Q: How can an antibody grip a surface where acidic side chains lie among aromatic rings and arginines? That is the problem posed by this site on a yippee-like protein from Malassezia.

Target sequence: MGWNQRVYLNSAQIYVCKNCKTHLATEANVISKDFSGKLGEAYLMWQVVNSEEDEFEEREMRTGKHVVCDIYCSRCRNYVGWKYCYAFLSSERYKEGKYLLEAARLTRSGYDRDDD

Starting antibody Fv: VH: QVQLQQSDAELVKPGASVKISCKASGYGFTFPGMHWVKQKPEQGLEWIGYIDLDDGETKYNEKFKGKATLTADKSSSTAYMQLNSLTSEDSAVYFCKMTGRRYWGQGTTLTVSS VL: DIVMTQSQKFMSTSLGNRVSVTCKASQNIHNFLAWFQQKPGQSPKTLIYSATSLLSGVPDRFTGSGSGTDFTLTINNVQSEDLAEYFCQQLFYSTRTFGGGTKLEIK

Structure prediction before any mutation:
Amino acid sequence: MGWNQRVYLNSAQIYVCKNCKTHLATEANVISKDFSGKLGEAYLMWQVVNSEEDEFEEREMRTGKHVVCDIYCSRCRNYVGWKYCYAFLSSERYKEGKYLLEAARLTRSGYDRDDD
Amino acid sequence: QVQLQQSDAELVKPGASVKISCKASGYGFTFPGMHWVKQKPEQGLEWIGYIDLDDGETKYNEKFKGKATLTADKSSSTAYMQLNSLTSEDSAVYFCKMTGRRYWGQGTTLTVSS
Amino acid sequence: DIVMTQSQKFMSTSLGNRVSVTCKASQNIHNFLAWFQQKPGQSPKTLIYSATSLLSGVPDRFTGSGSGTDFTLTINNVQSEDLAEYFCQQLFYSTRTFGGGTKLEIK
């Protein structure tokens, strides 16, 4: 077994950048998979690593106005989601400081299928 | 490393139009977007607007609607700003700034002179 | 539009001193403020984001503080290369606005 494998949690599941395989988050970081991003299905996360944050942007969402910053893979600079920086509606403030990752920009480490 | 290269200084007559370019290089494939900023001596900095290089979505400072038009060419990683109906008030240095926290172009000086 | 006010347009100091550049927002912008440095003849350079977060490669003698409406950029142990103009920018509201700038001179 090589040390080049990455183990984050007891579940042994990690999400990596689909383009360059840089590690982004673990399964334990997932708060909810019932979110939508720009590219479809998205996951709300406690924490994301190896990302760079873009400038703040005011964005109107169906749950009200938010300030977000898009996040990019720090290695390849592909868009991977956004960070919720501020929620104008108090009912939405639970999102502040949390990340949204685009499922279309992720793949799971150690479960690489090439059969399509 | 990321570099933003803007087009050369322009000397133009009132009433003309000019198109300033900003080419990004040294980054990975995805280029998230470009902001444009105007700087006049004594007036400081003004944000003009933003364009997303991926889908072409734009946002403008209301003050510059009708004056500035932002476009982009994704295949060349180049953003453009066209300024119309130029007057002496448009004489300034114009900067592009890639979205993100650190990358600025070198500036393009526009002089509108009759 | 949110007005960003830098009340001092000019400041003079000596090498090794501490200086503070202030910036006031007309409305609460929480911590959504950036600081930029512009040396003569150059493009702006981002120093601080989110009011207090120093960008990598920026000397740690630069610090940012404040939240809400009142913000400060502090330069400790001023060096000759700090001769520049300093701007704040609010990043909370969609239409970005900058402070008027503070020119730092070194005697």
């Amino acid at each position: 077994m090589g040390w080049n494998q990455r183990v984050y949690l007891n579940s042994a599941q990690i999400y990596v950048c689909k383009n360059c395989k840089t590690h982004l988050a673990t399964e334990a970081n997932v708060i909810s998979k019932d979110f939508s991003g720009k590219l479809g299905e998205a996951y709300l996360m406690w924490q994301v690593v190896n990302s760079e944050e873009d400038e703040f942007e005011e964005r109107e969402m169906r749950t009200g106005k938010h300030v977000v910053c898009d996040i990019y893979c720090s290695r390849c600079r592909n868009y991977v989601g956004w960070k919720y920086c501020y929620a104008f509606l108090s009912s939405e403030r639970y999102k502040e400081g949390k990340y949204l990752l685009e499922a279309a920009r992720l793949t799971r480490s150690g479960y690489d299928r090439d059969d399509d | 490393q990321v570099q933003l290269q803007q087009s050369d200084a322009e000397l133009v007559k009132p009433g003309a139009s000019v198109k300033i370019s900003c080419k990004a290089s040294g980054y990975g494939f995805t280029f998230p977007g470009m902001h444009w900023v105007k700087q006049k001596p004594e007036q400081g900095l003004e944000w003009i607007g933003y364009i997303d290089l991926d889908d072409g979505e734009t946002k403008y400072n209301e003050k510059f609607k009708g004056k500035a038009t932002l476009t982009a060419d994704k295949s060349s990683s180049t953003a453009y700003m066209q300024l119309n109906s130029l007057t002496s008030e448009d004489s300034a240095v114009y900067f592009c700034k890639m979205t993100g926290r650190r990358y600025w172009g070198q500036g393009t000086t526009l002089t509108v002179s009759s | 539009d949110i007005v960003m006010t830098q009340s001092q347009k000019f400041m003079s100091t000596s090498l090794g001193n501490r200086v503070s550049v202030t910036c006031k927002a007309s409305q609460n912008i929480h911590n959504f403020l950036a600081w930029f440095q512009q040396k003569p003849g150059q493009s702006p350079k981002t120093l601080i984001y989110s009011a207090t977060s120093l960008l990598s490669g920026v000397p740690d003698r630069f610090t940012g503080s404040g939240s809400g409406t009142d913000f400060t950029l502090t330069i400790n142990n001023v060096q000759s290369e700090d001769l520049a103009e300093y701007f704040c920018q609010q990043l909370f509201y969609s239409t970005r606005t900058f402070g008027g700038g503070t020119k730092l001179e070194i005697k």

A: It has to pair charges while covering the nonpolar patches. The structures and binding changes discussed here are computed predictions, not observations. Numbering runs sequentially along each chain, and the best design so far is called the parent.

Q: A colleague expects heavy-chain G28I with P32V to bind more poorly than the starting design. Is that so?

A: Yes, predicted binding falls. Both edits put branched hydrocarbon into CDR-H1, but neither design settles into a reliable pose, so contacts cannot explain it.

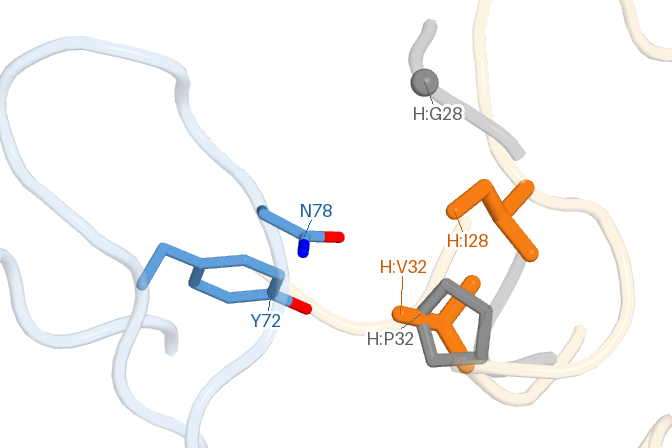
Heavy-chain G28I and P32V near target Tyr72 and Asn78, with the parent overlaid on the variant's pose, old side chains gray, new ones orange and target residues blue. Only one of the repeated predictions is pictured each time, with dashes for its possible hydrogen bonds; the text goes by what most predictions agree on, which may be fewer bonds.

Q: Would heavy-chain T30P with light-chain L91P hold the target more firmly?

A: No, less firmly in the model. Proline restricts a loop's backbone, but with placement still uncertain, the cause is unknown.

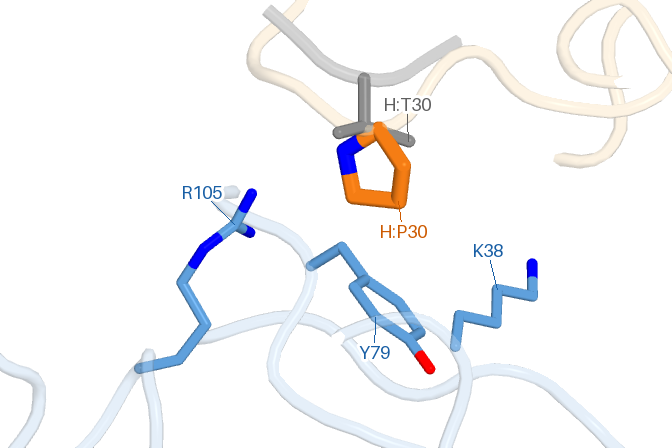
Heavy-chain T30P near target Lys38, Tyr79 and Arg105, with the parent overlaid on the variant's pose.

Q: True or false: light-chain H30F boosts affinity.

A: False; predicted affinity drops. CDR-L1 trades a polar ring for a nonpolar one, with no dependable pose to interpret.

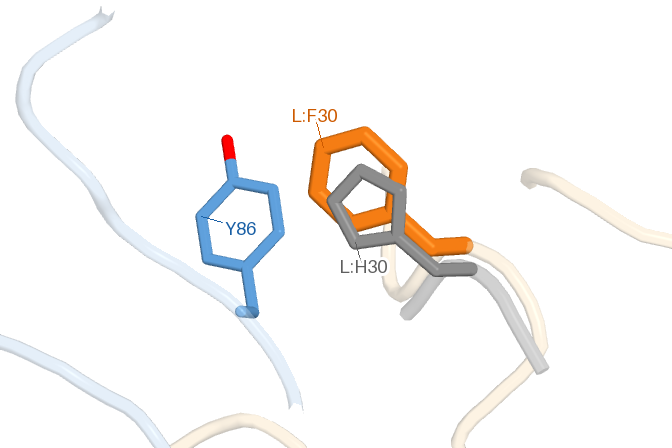
Light-chain H30F beside target Tyr86.

Q: Does heavy-chain Y27A with R101F give better affinity?

A: No, poorer computed affinity. CDR-H1 loses a ring and CDR-H3 a positive charge, but the pose remains unresolved. The starting design is still the parent.

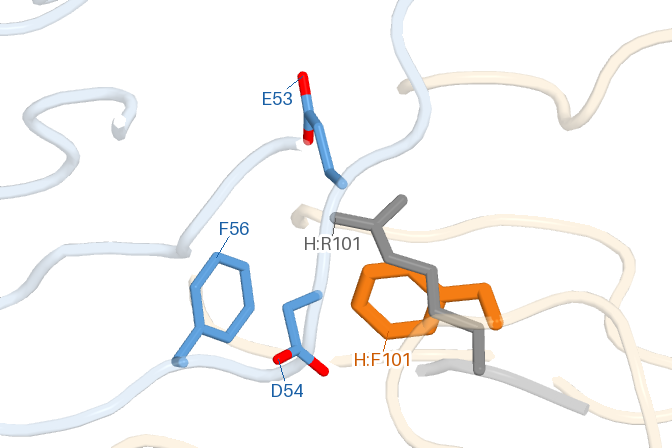
Heavy-chain R101F near target Glu53, Asp54 and Phe56.

Q: Do heavy-chain F31Y, P32V and G100K, with light-chain Y93S, compromise binding?

A: No, they bring a large predicted improvement, and a definite pose emerges. Heavy-chain Tyr31 rests against target Tyr79 and hydrogen-bonds to Arg105. In CDR-H3, Lys100 lies against target Tyr72, and its backbone hydrogen-bonds to Asp54. Heavy-chain Val32 makes no lasting contact, while light-chain Ser93 grazes target Glu58. No edit can be credited alone, and all four enter the new parent.

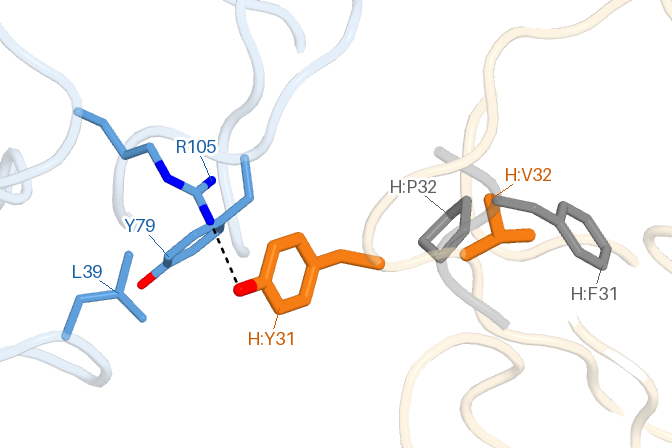
Heavy-chain F31Y and P32V near target Leu39, Tyr79 and Arg105, with the parent overlaid on the variant's pose.

Q: My colleague thinks light-chain F92D binds more poorly than this parent. Does it?

A: Yes, far more poorly, as predicted binding goes. In CDR-L3, Phe92 nestles against target Val67, Tyr86 and Phe88. Aspartate instead forms a salt bridge with target Arg105 in a different pose. That nonpolar patch probably needs a ring more than a charge.

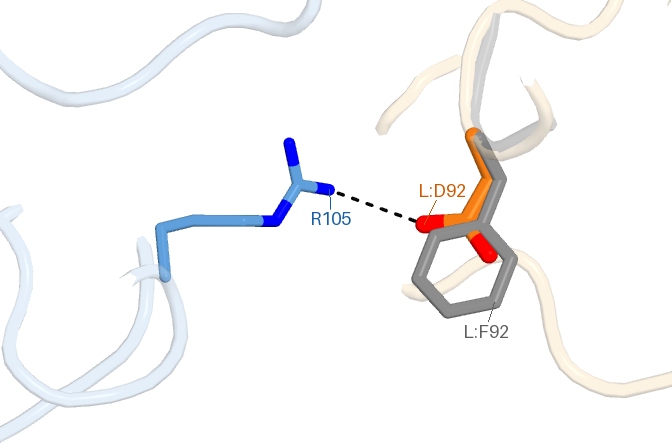
Light-chain F92D and target Arg105, with the parent overlaid on the variant's pose.

Q: Would heavy-chain K59R tighten the grip?

A: No, the modelled grip loosens. This CDR-H2 lysine only brushes target Glu57 and Glu58, whereas arginine forms a salt bridge with Glu57 and hydrogen-bonds to the Glu58 backbone. Those additions don't explain the loss.

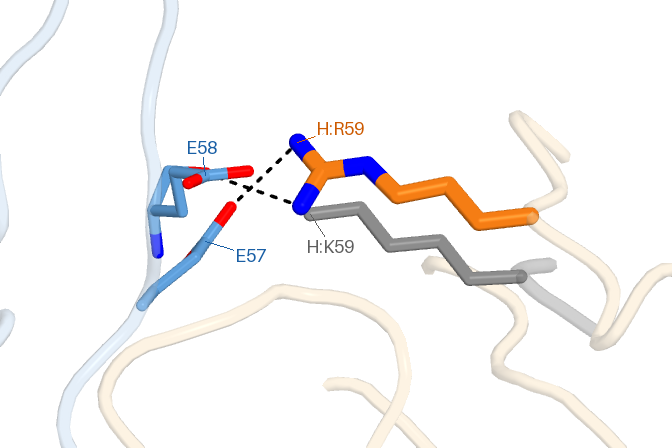
Heavy-chain K59R beside target Glu57 and Glu58.

Q: True or false: light-chain L55F raises affinity.

A: False; predicted affinity falls sharply. Neither residue at this CDR-L2 position steadily touches the target. Elsewhere, heavy-chain Tyr31 gains contact with target Lys38 and Leu39, and heavy-chain Arg101 with target Arg77. The cause is unclear and may be indirect.

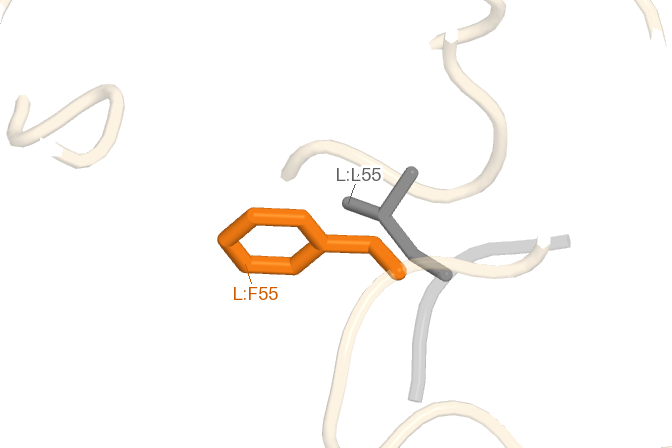
Light-chain L55F, with no target residue close enough to draw.

Q: Does heavy-chain G28I with T30D give better affinity than the parent?

A: Yes, better predicted affinity, and both carry forward. In CDR-H1, Thr30 only skims target Arg77 and Asn78, while Asp30 hydrogen-bonds to the target's Tyr79 backbone and forms a salt bridge with Arg105. Heavy-chain Ile28 touches target Cys76 and Arg77 lightly, where glycine grazed only Arg77. Heavy-chain His35 loses a hydrogen bond to target Glu55. The new charge pair plausibly helps, though the edits arrive together.

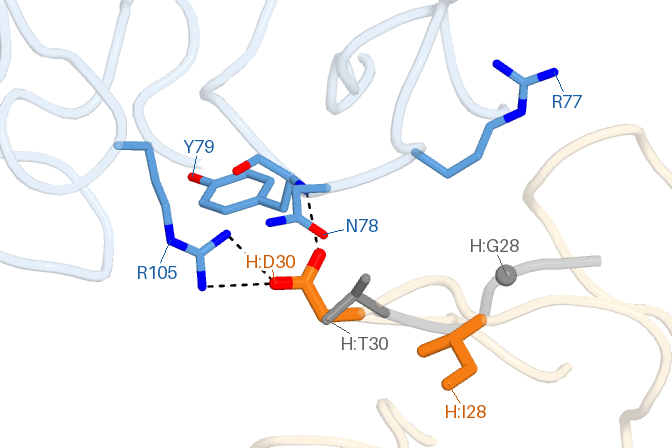
Heavy-chain T30D and G28I near target Arg77, Asn78, Tyr79 and Arg105.

Q: Does heavy-chain D30Y compromise binding?

A: Yes, severely in the prediction. Tyrosine gives up both of aspartate's bonds for glancing contact with target Tyr72, Arg77, Asn78 and Tyr79. Salt bridges from heavy-chain Lys59 to target Glu57 and heavy-chain Arg101 to target Glu52 also vanish, and new backbone hydrogen bonds from CDR-H3 contacts don't compensate. A compact acid seems better suited to this spot.

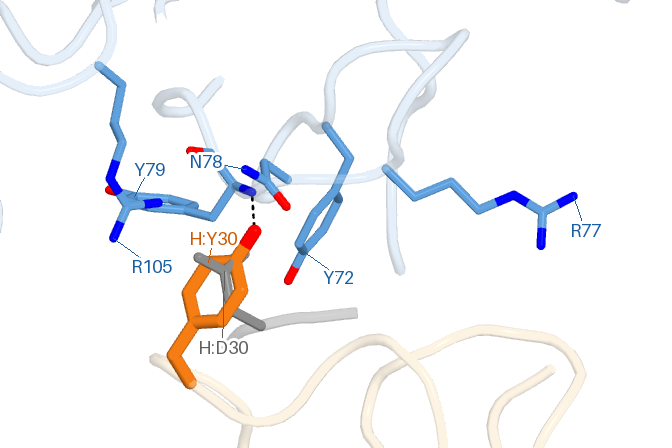
Heavy-chain D30Y among target Tyr72, Arg77, Asn78, Tyr79 and Arg105.

Q: Is my colleague right to expect poorer binding from heavy-chain K97A?

A: Yes, computed binding is much poorer. This CDR-H3 lysine forms a salt bridge with target Glu55, which alanine cannot reach. Heavy-chain His35 and the Lys100 backbone gain hydrogen bonds to that glutamate, but neutral partners apparently cannot replace the charge. Heavy-chain Arg101 also loses its bridge to target Glu52.

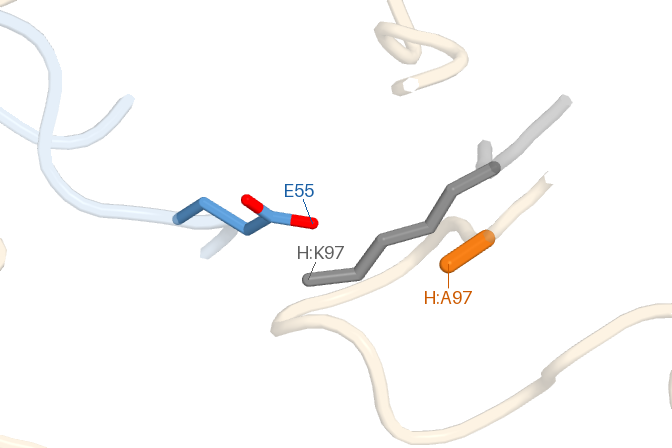
Heavy-chain K97A beside target Glu55.

Q: Would heavy-chain Y27L and Y50V, with light-chain L91M and F92Y, hold more firmly?

A: No, far less firmly in the model, and the pose becomes uncertain. In the parent, light-chain Leu91 lies against target Glu55 and Phe56, and light-chain Phe92 covers the nonpolar patch. Heavy-chain Tyr50 grazes target Glu57, while heavy-chain Tyr27 has no stable contact. Disturbing CDR-L3 may be responsible, but no edit is isolated.

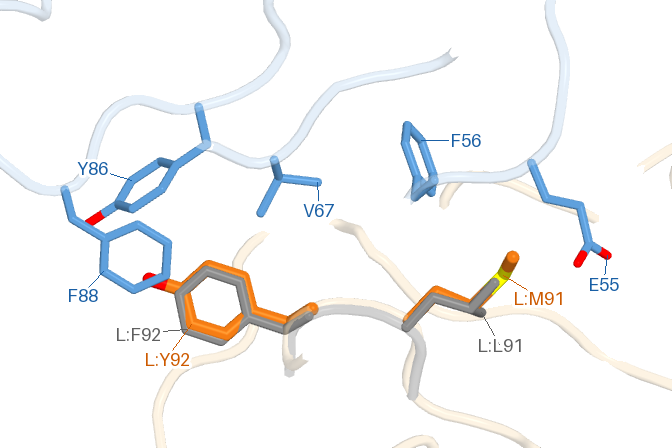
Light-chain F92Y and L91M near target Glu55, Phe56, Val67, Tyr86 and Phe88, with the variant overlaid on the parent's pose.

Q: True or false: light-chain F32Y boosts affinity.

A: False; expected affinity goes down. Either CDR-L1 ring sits against target Phe56, Val67, Cys85 and Tyr86, and tyrosine adds a hydrogen bond to the Cys85 backbone. However, heavy-chain Arg101 trades its bridge to target Glu52 for a hydrogen bond to the Glu53 backbone. That shift, or the cost of stripping water from the hydroxyl, may outweigh the gain.

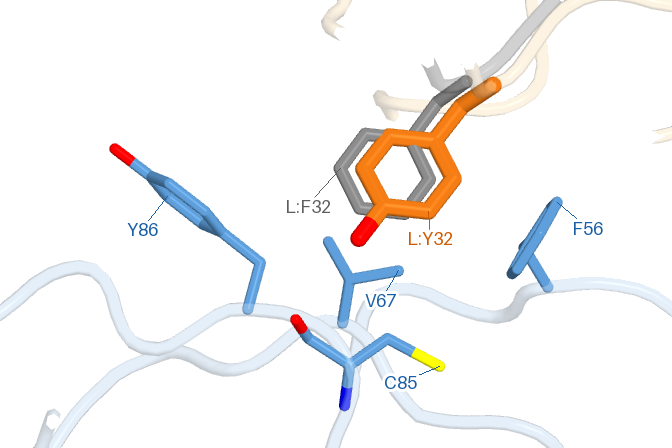
Light-chain F32Y among target Phe56, Val67, Cys85 and Tyr86.

Q: Does heavy-chain D30Y with light-chain L91H give better affinity?

A: No, far poorer predicted affinity, with no trustworthy pose. The aspartate that pairs with target Arg105 is gone, and a polar ring replaces the leucine against target Glu55 and Phe56. D30Y is already costly alone, so histidine's share is unknown.

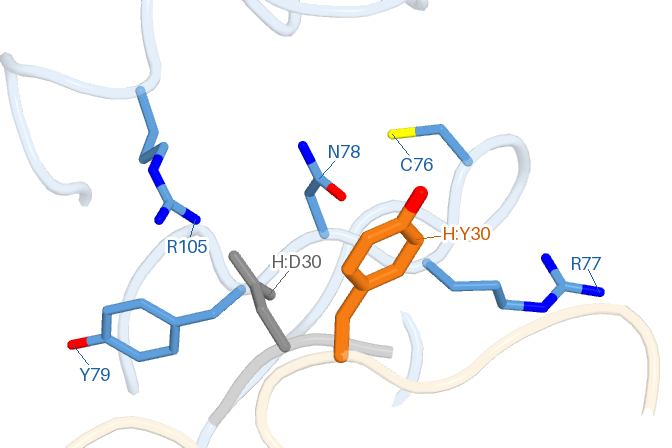
Heavy-chain D30Y near target Cys76, Arg77, Asn78, Tyr79 and Arg105, with the variant overlaid on the parent's pose.

Q: Does heavy-chain G33N compromise binding?

A: No, it's a predicted improvement, and it is kept. Glycine makes no steady contact from CDR-H1, whereas asparagine hydrogen-bonds to target Glu57. Heavy-chain Tyr50 now bonds to Glu57 too, while heavy-chain Lys59 loses its bridge there, and heavy-chain Arg102 gains one to target Glu55. The small amide probably helps organize partners around these acids.

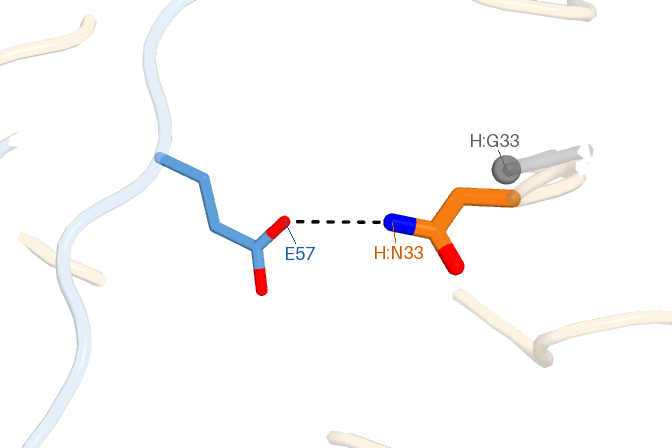
Heavy-chain G33N beside target Glu57.

Q: Which design is best overall?

A: That last variant, which has a confidently modelled interface and far better predicted binding than the start. It carries heavy-chain G28I, T30D, F31Y, P32V, G33N and G100K, plus light-chain Y93S.

Final sequence: VH: QVQLQQSDAELVKPGASVKISCKASGYIFDYVNMHWVKQKPEQGLEWIGYIDLDDGETKYNEKFKGKATLTADKSSSTAYMQLNSLTSEDSAVYFCKMTKRRYWGQGTTLTVSS VL: DIVMTQSQKFMSTSLGNRVSVTCKASQNIHNFLAWFQQKPGQSPKTLIYSATSLLSGVPDRFTGSGSGTDFTLTINNVQSEDLAEYFCQQLFSSTRTFGGGTKLEIK

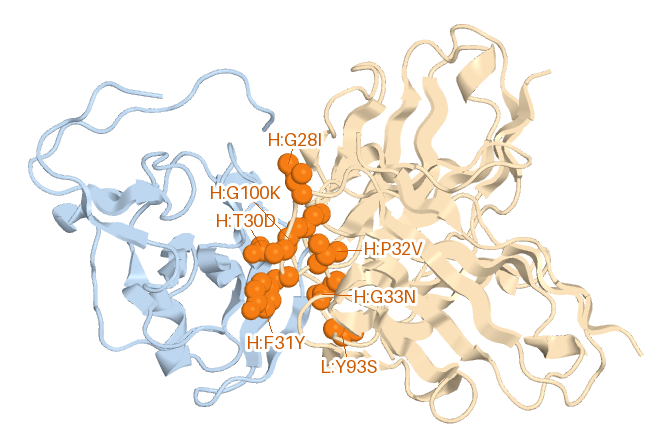
The final complex, with the target pale blue, the binder pale orange and side chains that differ from the start as orange spheres.

Q: What does this target want from a binder?

A: The predictions favor positive charge facing its acidic stretch: heavy-chain Lys97 and Arg102 at target Glu55, Lys100 at Asp54, and Arg101 at Glu52. For target Glu57, they favor neutral hydrogen-bond donors, heavy-chain Asn33 and Tyr50. Target Arg105 suits an acid, heavy-chain Asp30, with neighboring Tyr31 against target Leu39 and Tyr79. The patch formed by target Phe56, Val67, Tyr86 and Phe88 suits nonpolar side chains: light-chain Phe32, Leu91 and Phe92.

They disfavor removing the charge at heavy-chain 30 or 97, putting an acid at light-chain 92, adding a hydroxyl at light-chain 32, and enlarging heavy-chain Lys59 to arginine or light-chain Leu55 to phenylalanine. An extra hydrogen bond or salt bridge does not by itself promise better predicted binding.